The site on this HTH TetR-type domain-containing protein from Lactobacillaceae poses a problem of mixed chemistry. Its largely helical surface sets greasy side chains among acidic and basic ones, so a binder has to bury the former without stranding the latter or meeting them with like charges.

The target's sequence is: MADDTRQQIVQTFLRLTETRSVAKISVVQLMNEVGLERETYYYYFDDKYALIEATLHTLLFSSYSAILGTDGLDAANNAVLESIVQHQNFYKDLLSNQNEYMFKRIYCGVSLMAMEKYLATERGSISDDIKFAAKFYVYAVNNIVYEWVQQGLRGDIDTLVARFHQCLPAVLAPYFINLKSTMSNH

The starting design, a 63-residue minibinder, is: MRRRRGRGELETYYDYFEYALDLAAAGDTEELRELLAEVRASRSFRKSPFGQEVIELAERALA

Structure prediction before any mutation:
């Protein structure tokens, strides 16, 4: 069970990112908005990178891994893209500032953990070939997502989801439920 | 978060997570117990939801 206070801080942080860059959100300002003491922040987060990690656990890891198991790959990819649209100022800010390298490392690690956790749950252990295919797929999807955000979220989410489906390595296909047929071929 | 470990640098929660998966697959329960002890002792891991994911994985693999 996630701690309600941690989530309250994360949700307040996300709201502040709608109008401010992450670099401009101080711990004092954040915790004043939460209505809690600054010491409570440091109980949960050693630094802003820990806050970014917890935020991505909420936005990406928790929902992606769970949706993969209940609704399948296309639904999980759709949920991630919709979440990015919903929180676009957070993503645009972090992908366009001097923390871009570290943000991409965090995002990549979070995505890989979510995929590998799902795959390990289905099979107990996963072979080196499955790990490689999963990493290959996640790297490709992530880099396309970074470009999509950096270019202003142009295009149709349904088209991106269909393309991510079409590019799934065949070796991974047996691990996913509810794989849909390709949408219209234009 | 950054943490170095031997020749295999474990810098991120993902690095730890993948290492734990590798150890579980290899049946290397000694190293997995050492990893679990290390991450359980870390305040950062206990505070982090991703740290908790690493701890949970290692615990299940040893159960």
């Amino acid at each position: 069970m996630a701690d309600d206070t941690r989530q309250q801080i994360v949700q307040t942080f996300l709201r502040l990112t709608e109008t401010r860059s992450v670099a401009k959100i101080s711990v004092v300002q954040l915790m004043n908005e939460v209505g809690l003491e600054r010491e409570t922040y440091y109980y949960y987060f050693d630094d802003k990178y820990a806050l970014i990690e917890a935020t991505l656990h909420t936005l990406l890891f928790s929902s992606y891994s769970a949706i993969l198991g209940t609704d399948g790959l296309d639904a999980a990819n759709n949920a991630v893209l919709e979440s990015i649209v919903q929180h676009q100022n957070f993503y645009k800010d972090l992908l366009s500032n001097q923390n871009e390298y570290m943000f991409k490392r965090i995002y990549c690690g979070v995505s890989l953990m979510a995929m590998e956790k799902y795959l390990a749950t289905e099979r107990g252990s996963i072979s080196d070939d499955i790990k490689f295919a999963a990493k290959f797929y996640v790297y490709a999807v992530n880099n396309i997502v970074y470009e999509w955000v950096q270019q202003g979220l142009r295009g149709d989410i349904d088209t991106l989801v269909a393309r991510f489906h079409q590019c799934l390595p065949a070796v991974l296909a047996p691990y996913f439920i509810n794989l849909k047929s390709t949408m219209s071929n234009h | 978060m950054r943490r170095r470990r031997g020749r295999g640098e474990l810098e991120t929660y993902y690095d730890y997570f993948e290492y734990a998966l590798d150890l579980a697959a290899a049946g290397d329960t000694e190293e997995l117990r050492e990893l679990l002890a290390e991450v359980r002792a870390s305040r950062s891991f206990r505070k982090s939801p991703f740290g908790q994911e690493v701890i949970e994985l290692a615990e299940r693999a040893l159960a």

All structures and binding changes here are a model's predictions, not experimental observations. Each mutant is built on the running best, initially the starting design, and compared with it. Edits always refer to the binder.

The first mutant is K47L+F50Q+Q52N. The binder's Lys47 pairs with target Asp46 and touches Arg6, Tyr42, Tyr43 and Tyr44. Its Phe50 rests against target Glu53, His57, Phe61, Val110 and Met113, while its Gln52 has no lasting partner. My read on the prediction is probably a loss in affinity. The binder shifts, Leu47 gives up the salt bridge, and Gln50 reaches only target Phe61 and Met113. A polar amide may suit this greasy patch poorly.

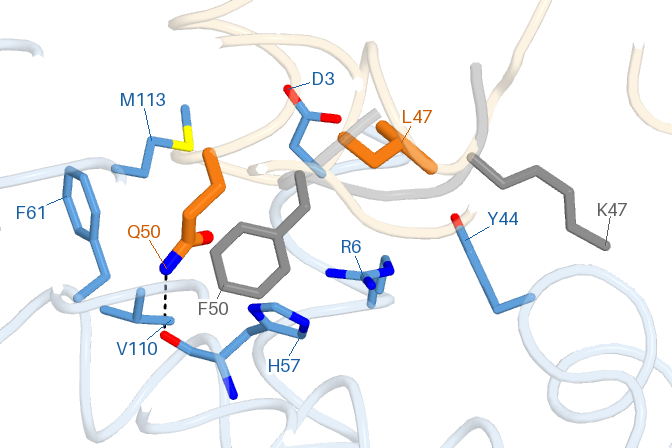
F50Q and K47L near target Arg6, Tyr44, Phe61 and Met113, with old side chains gray, new ones orange and target residues blue. Only one of the repeated predictions is pictured each time, with dashes for its possible hydrogen bonds; the description keeps to bonds found in a majority of the models.

Next is Y14E+E53F. The binder's Tyr14 lies across target Gly109, Leu112, Met113 and Glu116, hydrogen-bonding to the last. The binder's Glu53 touches target Phe61 and pairs with Lys117. Introduce these edits and what you get is a steep decline in predicted binding. The model cannot place the mutant reliably. Plausibly, an acid at 14 repels target Glu116, while phenylalanine at 53 forfeits a charge pair.

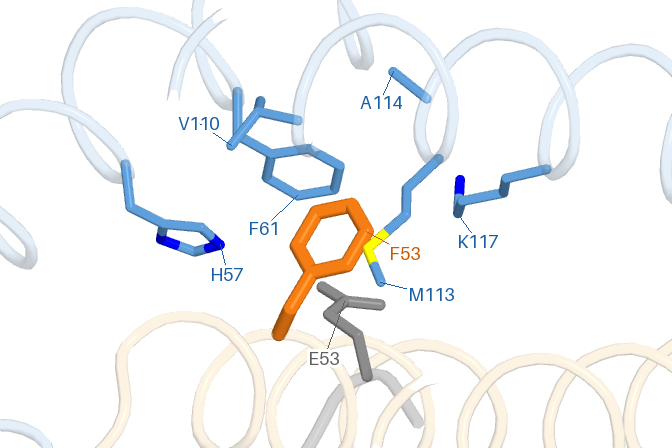
E53F among target His57, Phe61, Met113 and Lys117.

Y14M+R43Y+E53L changes the same two positions along with the binder's Arg43, which forms a salt bridge to target Asp46. In silico, it should sharply lower affinity for the target. No dependable pose emerges. Methionine is greasy but lacks a flat ring, and neither Tyr43 nor Leu53 on the binder can form a salt bridge, so several losses may add up.

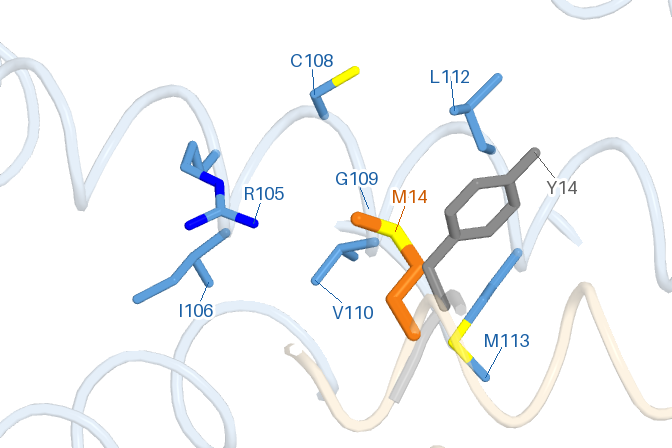
Y14M laid onto the earlier design's pose, near target Gly109, Leu112 and Met113.

Y13F+Y14R alters the binder's Tyr13, which leans on target Glu53, and Tyr14, the ring over target Leu112 and Met113. For the binder carrying these edits, predicted association is strongly disfavored relative to the running best. Its placement is unresolved. Removing a hydroxyl at 13 is the milder change, so suspicion falls on putting a flexible, charged arginine over a nonpolar surface.

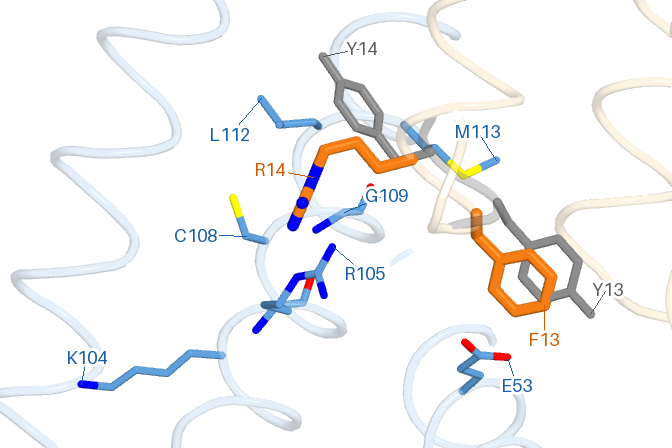
Y14R and Y13F laid onto the earlier design's pose, near target Glu53, Arg105, Leu112 and Met113.

L21A+E53D shortens two binder side chains: Leu21, which rests on target Glu116, and Glu53, which reaches target Phe61 and Lys117. The predicted consequence is greatly weakened binding. Ala21 only grazes the target, and the binder's Tyr14 stops packing against Glu116. Asp53 hydrogen-bonds to target His57 but loses both former partners. The charge is unchanged, so reach seems to matter at one or both positions.

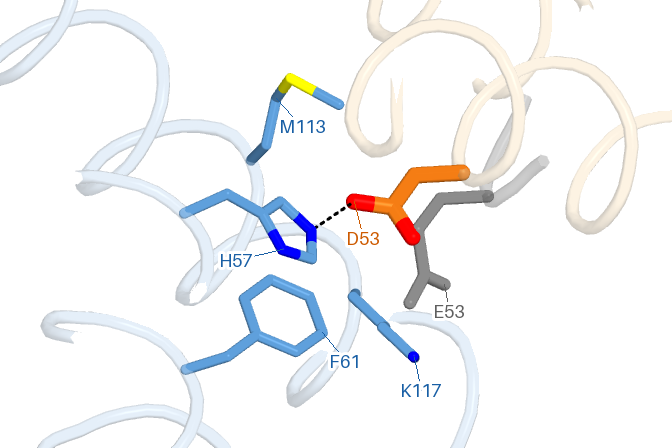
E53D beside target His57, Phe61, Met113 and Lys117.

In F17Y+K47Q+P49E, the binder's Phe17 starts against target Met113, Glu116 and Lys117, its Lys47 is paired with target Asp46, and its Pro49 sits on target Arg6, Ala54 and His57. This mutant's binding is computed to be weaker than that of the running best. The pose moves, and Tyr17 and Gln47 keep only glancing contact. Glu49 gains a salt bridge to target Lys117, but new charge pairs apparently fail to repay the lost packing.

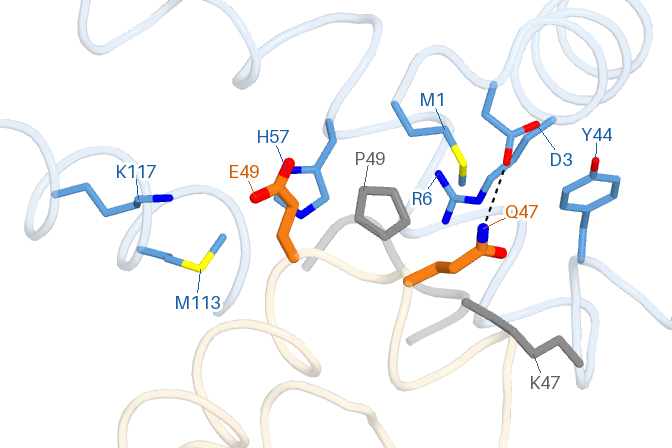
K47Q and P49E with target Arg6, Tyr44, His57 and Lys117.

Y14F+E18S takes the hydroxyl off the binder's Tyr14, which donates to target Glu116. It also replaces the binder's Glu18, which pairs with target Lys135 but sits near the like-charged Glu116. My read here is a probable gain in predicted affinity. Phe14 still covers target Leu112, Met113 and Glu116, and Ser18 now hydrogen-bonds to Glu116. Turning a repulsion into a hydrogen bond is the likely benefit, though the edits are not tested separately. Both carry forward into the new running best.

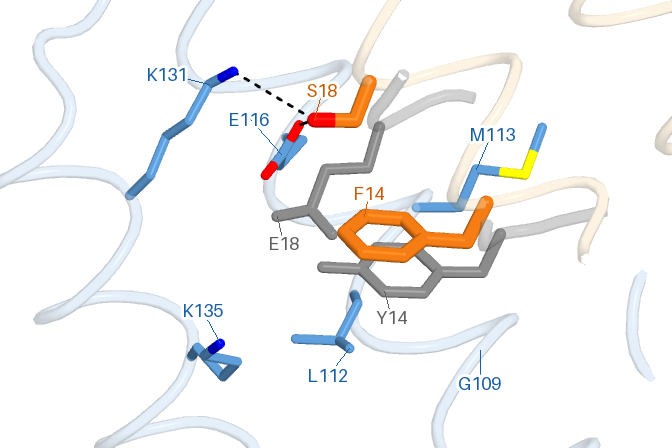
Y14F and E18S near target Leu112, Met113, Glu116 and Lys135.

Now consider E11D+K47H+F50W. The binder's Glu11 has no stable contact at this stage, its Lys47 pairs with target Asp46, and its Phe50 fills the patch around target Phe61, Val110 and Met113. Introduce the three edits and modelled binding falls steeply. Asp11 stays unengaged, His47 loses the salt bridge, and the binder shifts. Trp50 hydrogen-bonds to target Glu53 but leaves His57 and Phe61, suggesting that the larger ring cannot sit where phenylalanine does.

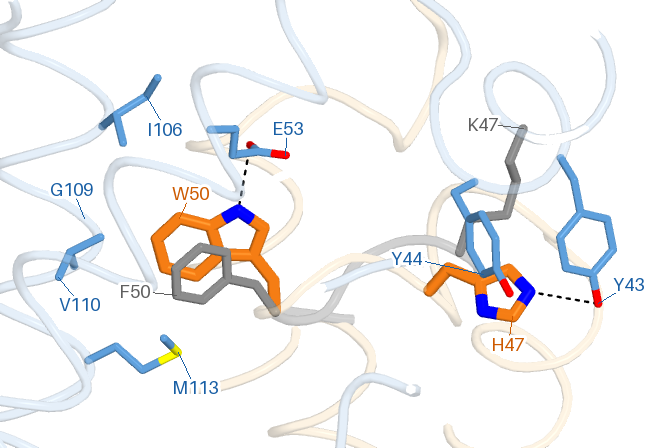
F50W and K47H with target Tyr43, Tyr44, Glu53, Val110 and Met113.

P49Y+F50W enlarges the binder's Pro49, which nestles against target Ala54 and His57, and its neighbor Phe50. In silico, the pair should lower affinity substantially. The model settles on no convincing arrangement. Two bulky rings side by side may crowd the target, and proline's rigidity at the start of the binder's helix is lost as well.

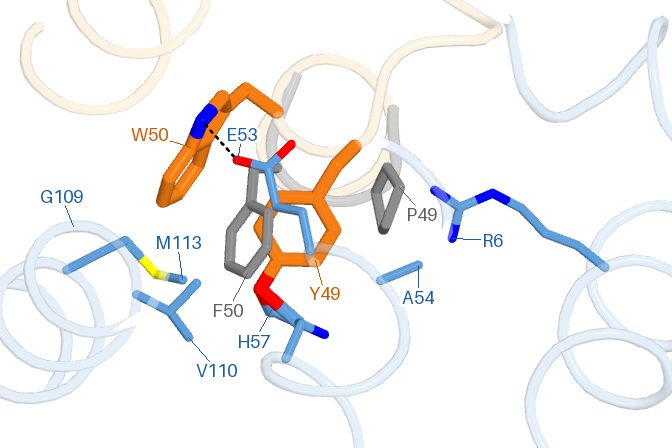
F50W and P49Y near target Ala54, His57, Val110 and Met113.

Y13S+D22E+R43H edits the binder's Tyr13, now just brushing target Glu53 and Met113, and its Asp22 and Arg43, paired with target Lys131 and Asp46 respectively. This mutant's computed association is heavily disfavored against the running best. Ser13 hardly reaches the target, Glu22 finds no steady partner, and the binder's His43 merely packs against target Tyr43. Losing both salt bridges may be costly, as may removing a large ring that could support the binder's own fold.

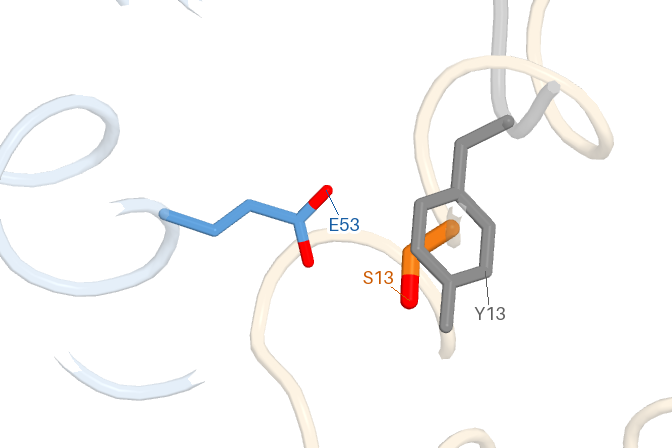
Y13S beside target Glu53.

D22H+K47Q+F50Q replaces the binder's partners for target Lys131 and Asp46, together with the ring over target Val110 and Met113. The consequence, as modelled, is much weaker binding. With no trustworthy pose there are no new contacts to read, but the mutant gives up two charges and again offers glutamine to a greasy patch.

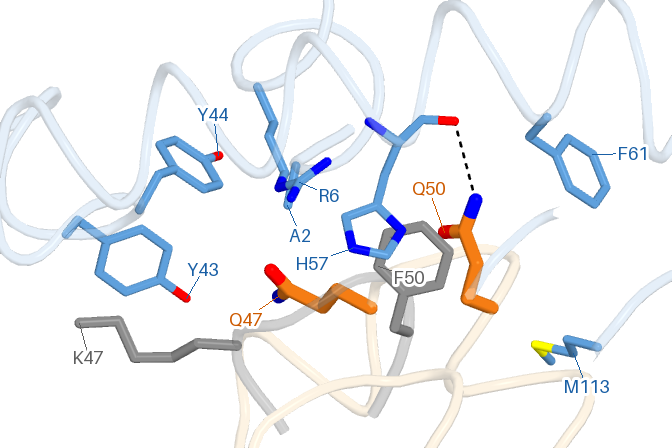
F50Q and K47Q with target Arg6, Tyr44, Phe61 and Met113.

F14Y+F50L edits both of the binder's rings at 14 and 50, the first lying on target Leu112, Met113 and Glu116, the second spanning target Glu53, His57, Phe61, Val110 and Met113. Here predicted binding is stronger than that of the running best. Tyr14 regains target Gly109 and its hydrogen bond to Glu116, while Leu50 keeps its predecessor's partners except Phe61. Leucine may fit more easily while staying nonpolar, though the credit cannot be divided. This mutant becomes the running best.

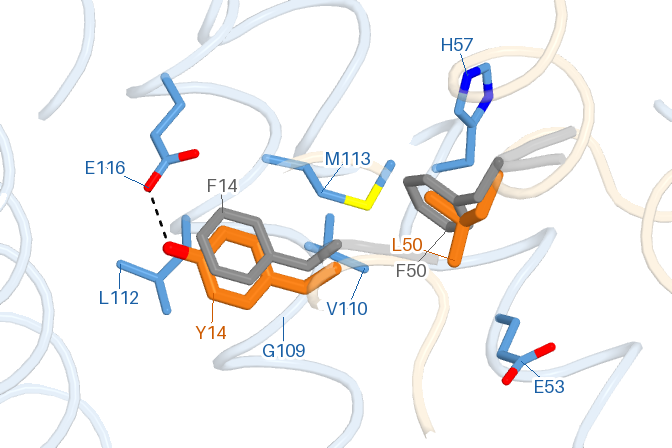
F50L and F14Y with target His57, Val110, Leu112, Met113 and Glu116.

In Y14K+S18E+E53Y, the binder's Tyr14 and Ser18 both start out hydrogen-bonded to target Glu116, with Ser18 also reaching Lys131. The binder's Glu53 engages target His57, Phe61 and Lys117. My read on the calculation is probably a large loss in affinity. The binder's position becomes uncertain. The likely costs are a missing ring at 14, an acid back beside target Glu116, and a broken salt bridge at 53.

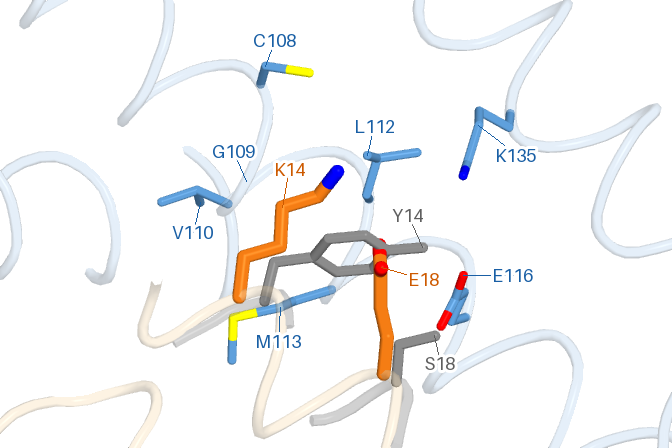
Y14K and S18E laid onto the earlier design's pose, near target Leu112, Met113, Glu116 and Lys135.

Y13F+Y14F removes the hydroxyls from the binder's Tyr13, against target Glu53, and Tyr14, hydrogen-bonded to target Glu116. Introduce both and you get essentially no shift in predicted binding. Both rings keep their packing, although the hydrogen bond goes. The rings therefore appear to matter more than the hydroxyls, which also strengthens the case against arginine in Y13F+Y14R. The running best is unchanged.

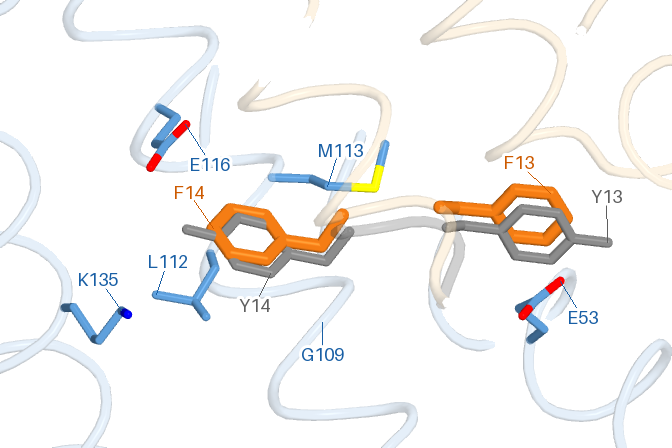
Y14F and Y13F with target Glu53, Gly109, Leu112, Met113 and Glu116.

E11Q+L21M changes the binder's Glu11, in faint contact with target Arg105, and Leu21, which rests on target Glu116 and Ala120. In silico, these edits should lower affinity. Gln11 has no regular partner, Met21 keeps leucine's contacts, and the binder's Tyr14 slips off target Gly109, while new polar contacts appear elsewhere. These mixed changes do not clearly explain the result.

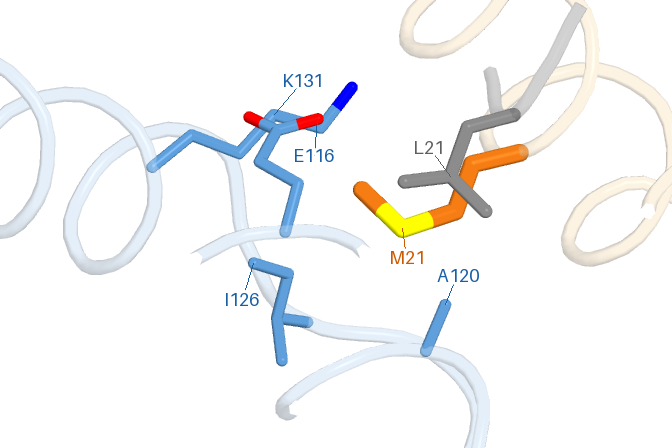
L21M near target Glu116, Ala120, Ile126 and Lys131.

G8S+D22K+A25L involves the binder's Gly8, a loop residue with no fixed contact, Asp22, paired with target Lys131, and Ala25, which just skims target Ser125. With these edits, predicted association is favored over the running best. Neither Ser8 nor Lys22 holds onto the target, but Leu25 packs against target Ala120. The pose adjusts, bringing the binder's Leu10 onto target Cys108 and Leu21 onto Lys117, while some packing by its Tyr13, Tyr14 and Phe17 is lost. A longer nonpolar contact along the helix may outweigh the missing salt bridge. All three edits are kept.

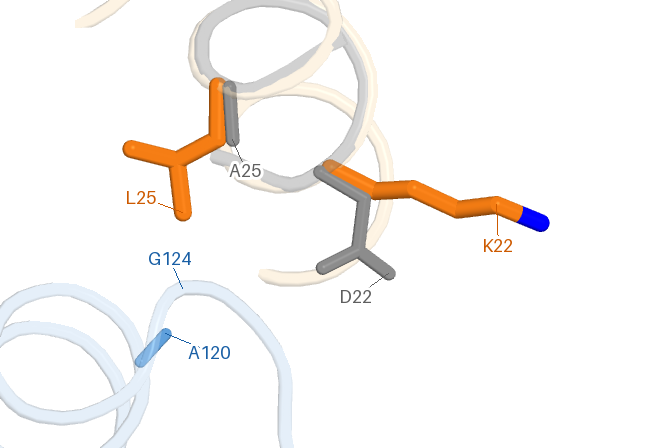
A25L and D22K near target Ala120 and Gly124, with the old binder laid onto the new pose.

F17M+S18V+P49E replaces the binder's Phe17, on target Met113 and Lys117, its Ser18, hydrogen-bonded to target Glu116 and Lys131, and its Pro49, on target Glu53 and His57. The expected consequence is severely weakened binding. The model offers no credible pose. Valine cannot make serine's side-chain hydrogen bonds, methionine lacks the ring, and Glu49 could bring an acid close to target Glu53.

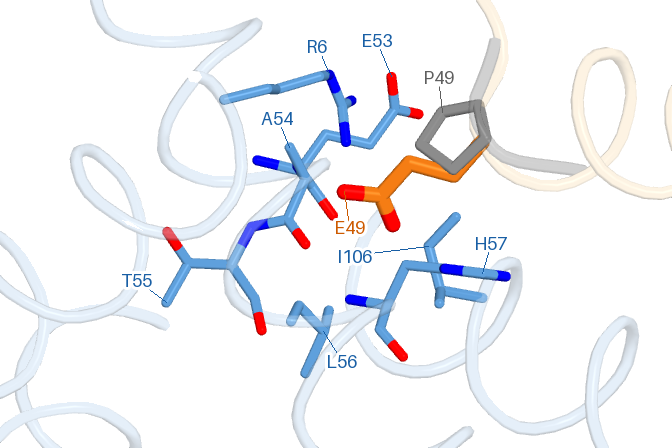
P49E laid onto the earlier design's pose, near target Glu53, Ala54 and His57.

The overall best is the design produced by G8S+D22K+A25L, which differs from the start by G8S+E18S+D22K+A25L+F50L. It is predicted to bind far better than the starting design, with a confidently modelled interface.

Its sequence is: MRRRRGRSELETYYDYFSYALKLALAGDTEELRELLAEVRASRSFRKSPLGQEVIELAERALA

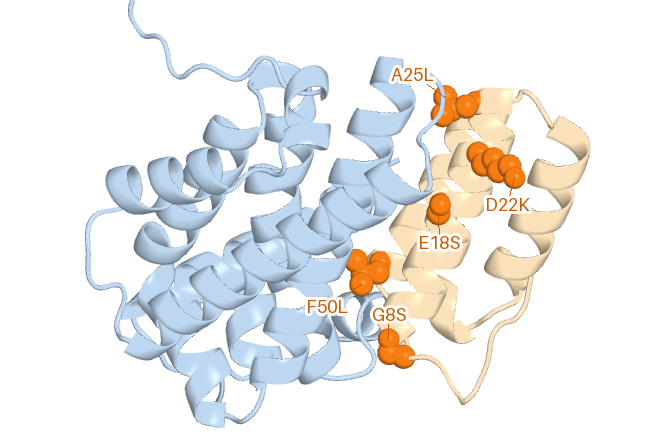
The final complex, with the target pale blue, the binder pale orange and side chains that differ from the start as orange spheres.

The predictions favor a nonpolar stripe along the binder's first helix: Leu10 against target Cys108, a tyrosine or phenylalanine at 14 over Leu112, Phe17 on Met113, and leucines at 21 and 25 reaching toward Lys117 and Ala120. Beside target Glu116, they favor a small, neutral hydrogen-bonding residue such as serine at binder position 18.

On the binder's fourth helix, they favor a compact Pro49, a medium-sized hydrophobe such as leucine at 50, and glutamate at 53, which in the final pose hydrogen-bonds to target His57 and packs against Phe61. The binder's Arg43 and Lys47 supply positive charge for target Asp46, and its Glu9 pairs with target Arg105, whereas the salt bridge from position 22 appears dispensable.

What the predictions discourage is a nonaromatic residue at binder position 14, an acid facing target Glu116, glutamine or tryptophan at 50, and replacing the binder's Pro49, Glu53 or basic pair. Because every mutant combines edits, these preferences are inferences from recurring patterns rather than separately established effects.